# Side-chain replacements in a minibinder against an HxlR family regulator

The target was an HxlR family transcriptional regulator from *Paenibacillus*. Its site was a largely helical surface of hydrophobic and aromatic side chains, accompanied by basic residues.

Target sequence: MTTAKSSNNYIPKTPLTIECNVEKTLEVLGGKWAFLVLRELFDGTQRFGALQRKITNVSPRALTSTLRHLEEHGVLERHVFPTVPVTVEYSLTPKGEDLHQILKEMKLWSAKWT

Starting 75-residue minibinder: SEDEVDEILDEMVKLMLELMRVILRARRNGGSKADLRELRRLKAKFKRKYAEVQAFGDNSLADALFDFFDDIFLQ

Binder helix 1 initially ran across target K32, F35, M106 and W109, with helices 2 and 3 supplying further contacts. All structures and binding outcomes were computed rather than measured. Each mutant was made from, and compared with, the best design so far, termed the incumbent. Residues belong to the binder unless assigned to the target.

## 1. G31->A

The predicted effect of G31->A on affinity was beneficial. The loop glycine had only grazed target W109, whereas alanine rested against target W109 and W113. Its methyl group probably supplied nonpolar contact and may have steadied the loop. This mutant became the incumbent.

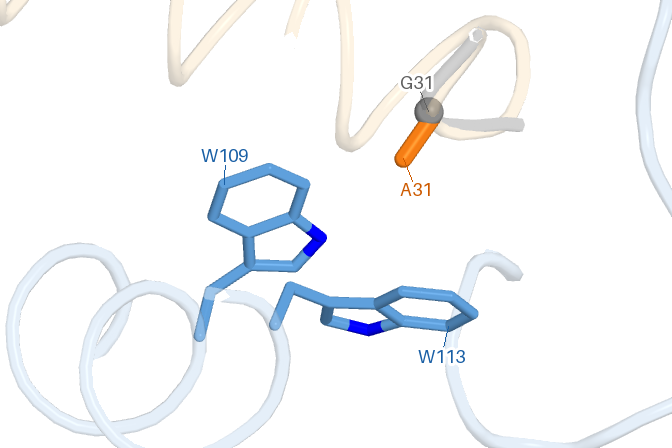
G31->A beside target W109 and W113, with the old binder laid onto the new pose (old side chain gray, new orange, target residues blue). Only one of the repeated predictions is pictured each time, with dashes for its possible hydrogen bonds; only those that persist from model to model count as bonds in the text.

## 2. M16->Y/N29->Y

Binding-wise, M16->Y/N29->Y was predicted to be impaired. M16 had packed against target F35, which Y16 scarcely reached, and R27 lost its salt bridge to target E19. Position 29 made no lasting contact in either form. Flexible methionine may have fitted better, although the replacements were not separated.

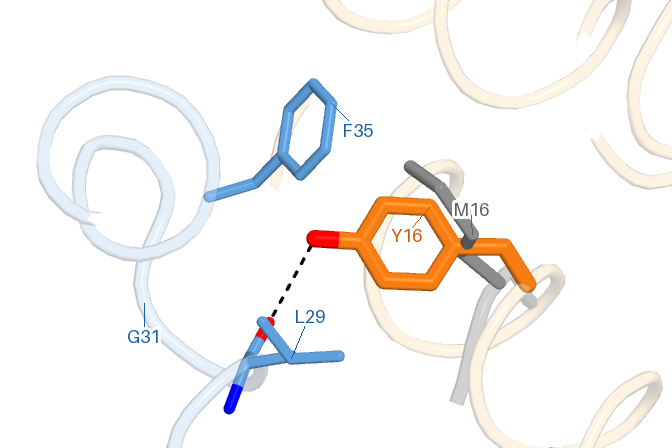
M16->Y with target L29, G31 and F35.

## 3. V13->L/F73->I

For V13->L/F73->I, the prediction was that binding went down. L13 kept valine's contacts with target G30 and F35 but exchanged target K32 for G31. I73 lacked the backbone hydrogen bond that F73 had made to target S110. Either change could have been responsible.

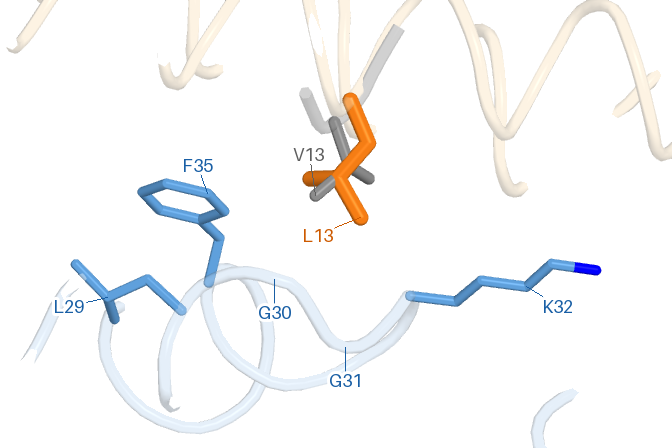
V13->L among target G30, G31, K32 and F35.

## 4. F68->E/D71->S

The computed consequence of F68->E/D71->S for complex formation was a large loss. F68 had lain against target F35 and R39, while D71 had paired with target K107. The mutant could not be placed reliably, so blaming the missing ring and salt bridge remains an inference.

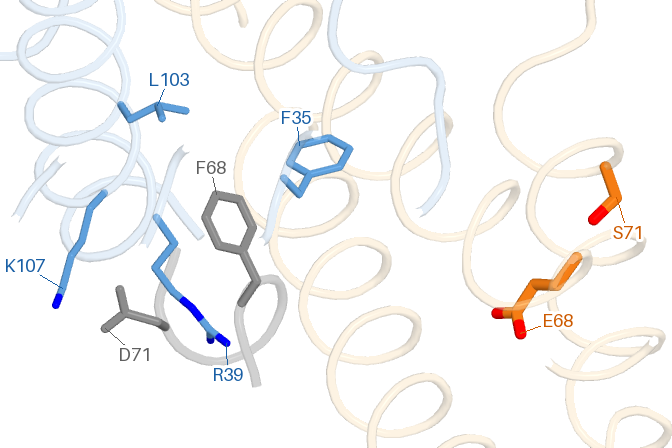
F68->E/D71->S laid onto the earlier pose, near target F35, R39 and K107.

## 5. S32->P

The expected effect of S32->P on affinity was strongly detrimental. S32 had made no persistent target contact, and no dependable pose emerged for the mutant. Contacts did not explain the result, though proline may have distorted the loop.

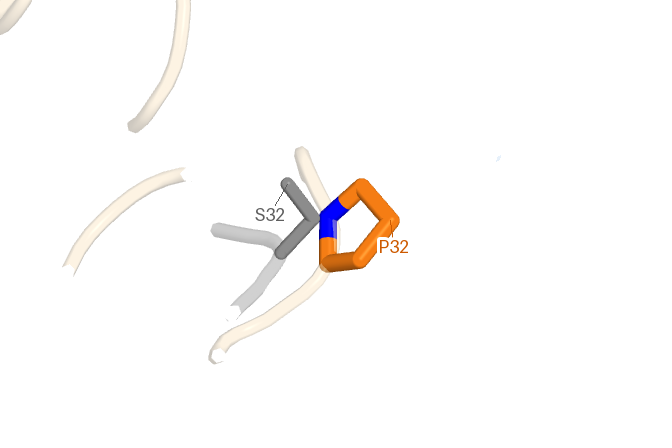
S32->P laid onto the earlier pose, with no target residue close enough to draw.

## 6. D67->P

In modelled binding, the D67->P mutant was severely impaired. Both residues merely brushed target R39, but contacts along helix 3 were rearranged: some formed, while S60 lost its hydrogen bond to target N57 and A64 left target L36. Proline, lacking an amide hydrogen, probably disturbed the helix.

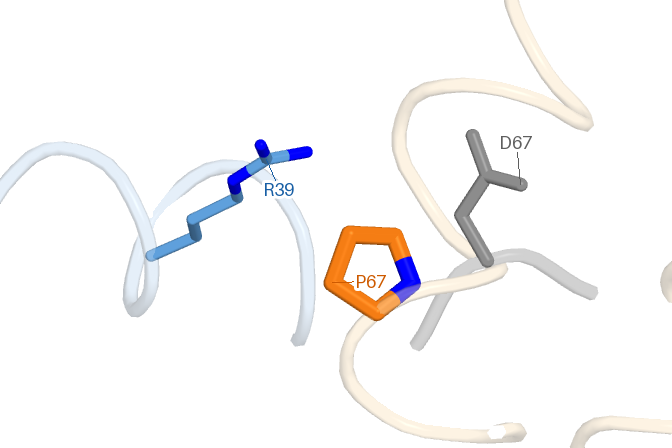
D67->P beside target R39.

## 7. L17->Y

The call for L17->Y was that predicted binding fell sharply. Tyrosine retained leucine's contacts with target L26, L29 and F35 and added a hydrogen bond to the backbone of target G30. However, V13 parted from that glycine, and R28 lost its salt bridge to target E19. The rigid ring may have been too bulky here.

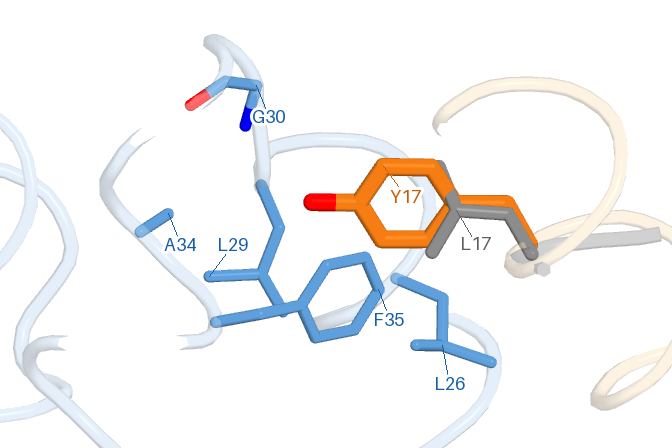
L17->Y among target L26, L29, G30 and F35.

## 8. L9->Q/R27->A

For complex formation, L9->Q/R27->A brought a predicted gain. Q9 preserved leucine's packing against target K32 and added a hydrogen bond to it. A27 gave up arginine's salt bridges to target E19 and E105 but formed a backbone hydrogen bond with target T14. A31 bonded likewise to target I11, which binder L36 also contacted. The smaller residue may have let the target's N-terminal loop approach, although neither replacement was tested alone. Both were carried forward.

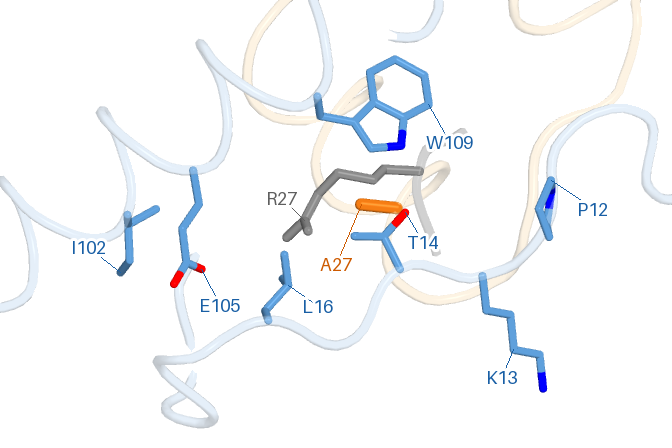
R27->A with target T14, L16, E105 and W109.

## 9. A27->M/S60->A

No appreciable effect on affinity was expected from A27->M/S60->A. M27 kept the backbone bond to target T14 and extended its packing to residues including target L16 and M106, while A60 lost serine's hydrogen bonds to target T56 and N57. These changes may have cancelled out, and the incumbent stayed. Evidently the loop contact did not require alanine at position 27.

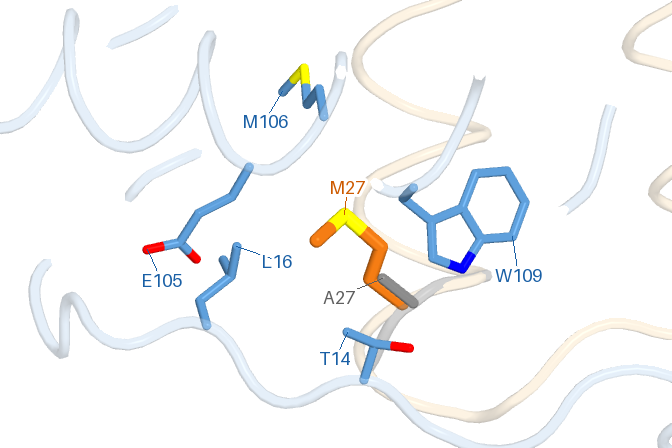
A27->M with target T14, L16, M106 and W109.

## 10. I23->L/A31->G

Binding-wise, I23->L/A31->G was computed to be greatly impaired. L23 retained isoleucine's contacts with target M106 and W109. G31 lost alanine's backbone bonds to target Y10 and I11, and A27 lost its bond to target T14. Together with the first mutant, this suggested that glycine loosened the binder loop, without excluding a cost from leucine.

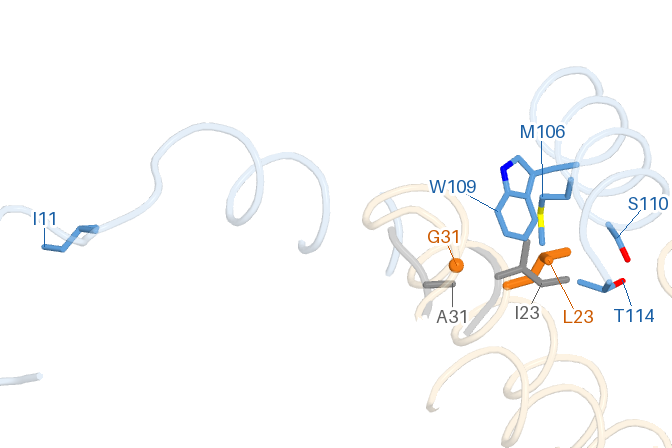
I23->L/A31->G near target I11, M106 and W109.

## 11. I23->T

For I23->T, predicted binding stayed flat, and the incumbent was retained. Threonine contacted target M106 and W109 as isoleucine had, although R28 lost a salt bridge to target E23. Their shared beta-branched shape may have sufficed.

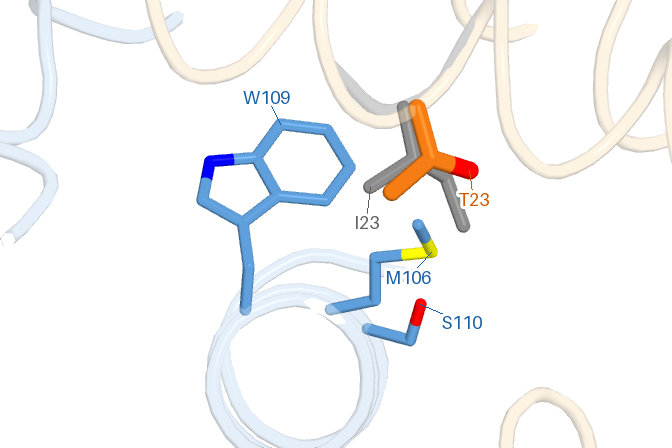
I23->T beside target M106, W109 and S110.

## 12. L17->P/R28->L

The modelled consequence of L17->P/R28->L was a large loss in complex formation. P17 kept contact with target F35 but not target L29. L28 lacked arginine's hydrogen bond to target C20 and salt bridge to target E23, and the backbone bonds to target I11 and T14 disappeared. Helix distortion and lost polar contacts were both plausible causes.

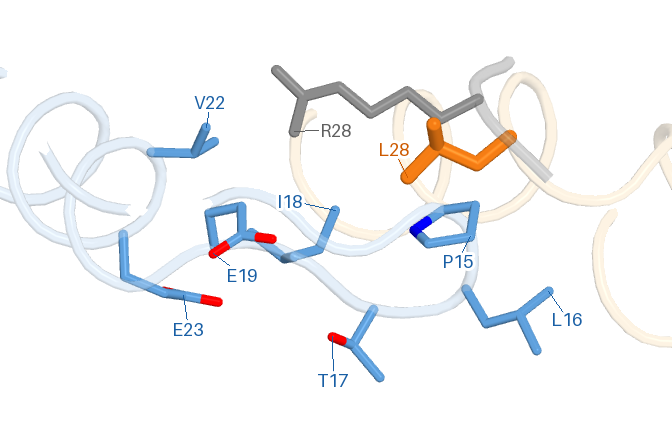
R28->L near target P15, L16, I18 and E23.

## 13. L24->K/L36->I

The predicted effect of L24->K/L36->I on affinity was highly detrimental. L24 had nestled among target V22, L26, I102 and M106, whereas lysine lay against target E19, V22 and E23. Position 36 moved from target Y10 and I11 to target W113, and the whole pose shifted. Charge was probably unwelcome in the hydrophobic patch, though its contribution was not isolated.

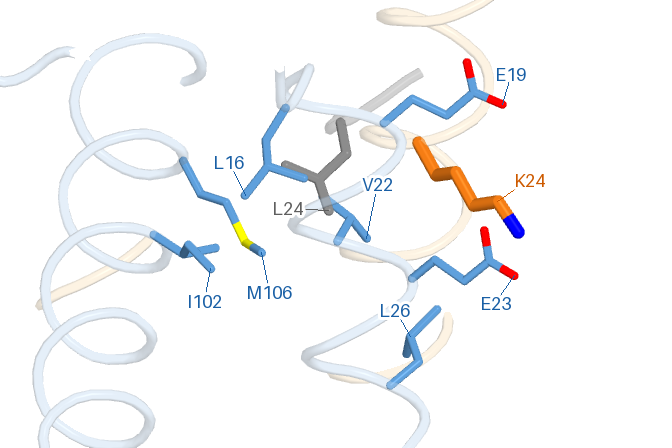
L24->K among target E19, V22, E23, L26 and M106.

## 14. K33->P

In computed binding, the K33->P mutant was essentially unchanged, and it was not adopted. Proline maintained lysine's contact with target Y10 and also reached target N9. It sat at the start of helix 2, where proline is generally easier to accommodate than within a helix.

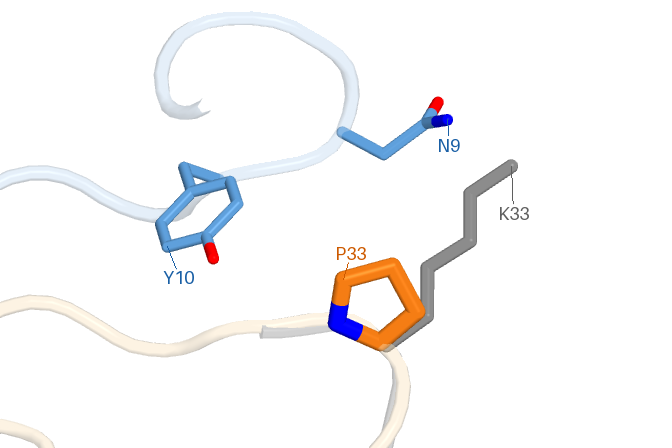
K33->P beside target N9 and Y10.

## 15. R28->Y/L36->V

The call for R28->Y/L36->V was that modelled binding dropped steeply. Tyrosine traded arginine's polar bonds to target C20 and E23 for packing against target I18. Valine lost leucine's contacts with target Y10 and I11, and A27 lost its bond to target T14. Either replacement could have loosened the hold on the target's N-terminal loop.

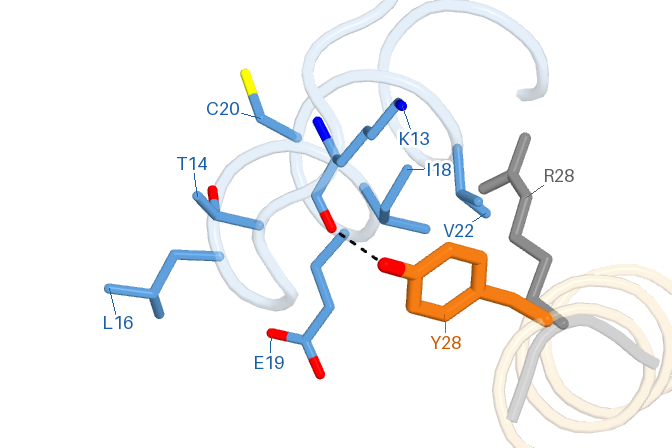
R28->Y near target T14, L16, I18 and C20.

## 16. L17->K/L61->T

L17->K/L61->T gave a predicted gain in complex formation and became the incumbent. Where leucine had packed against target L29 and F35, lysine lay along target L26, G30 and F35 and hydrogen-bonded to the backbones of the first two. Its flexible chain may have delivered a donor without tyrosine's bulk. T61 kept only target W33 among leucine's partners, while R21 replaced R28 in pairing with target E23. Neither replacement could be credited alone.

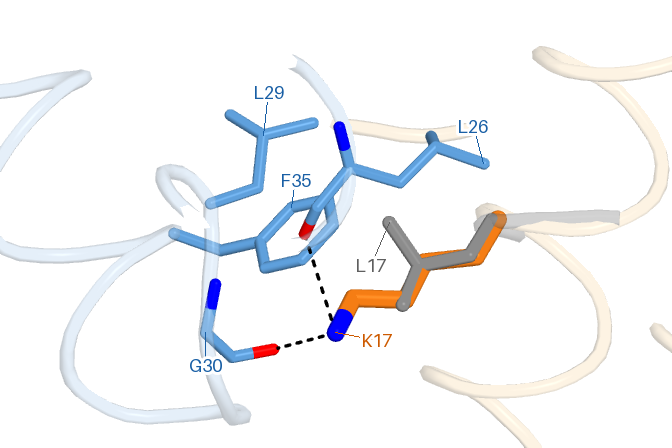
L17->K among target L26, L29, G30 and F35.

## The final design and the target's preferences

The best design carried L9->Q/L17->K/R27->A/G31->A/L61->T and was predicted to bind far better than the start.

Final sequence: SEDEVDEIQDEMVKLMKELMRVILRAARNGASKADLRELRRLKAKFKRKYAEVQAFGDNSTADALFDFFDDIFLQ

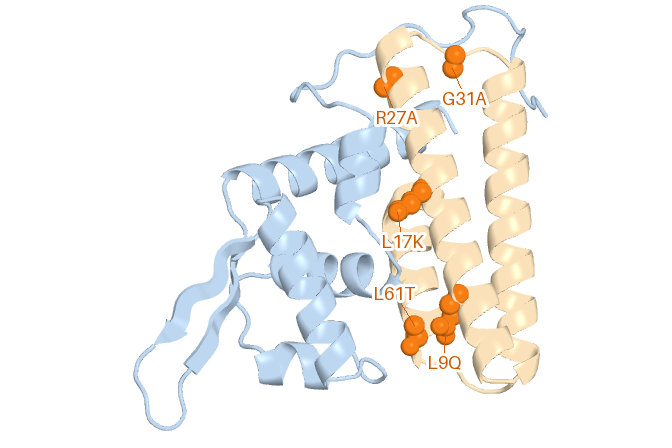
The final complex, with the target pale blue, the binder pale orange and side chains differing from the start as orange spheres.

The predictions favored a nonpolar face on helix 1, with V13, M16, M20 and L24 covering the surface around target F35 and M106, and isoleucine or threonine at position 23. Position 17 suited leucine or, alongside T61, lysine. D6 and Q9 provided polar partners for target K32, while aromatic F68 and acidic D71 met target F35 and K107, respectively. Alanine at 31, alanine or possibly methionine at 27, arginine at 28 and leucine at 36 engaged the target's N-terminal region.

The predictions disfavored glycine at 31, tyrosine at 17, and proline at 32 or within a helix. Less certainly, because the replacements came in pairs, they also argued against charge at 24, hydrophobic substitutes for R28, and removing F68 and D71.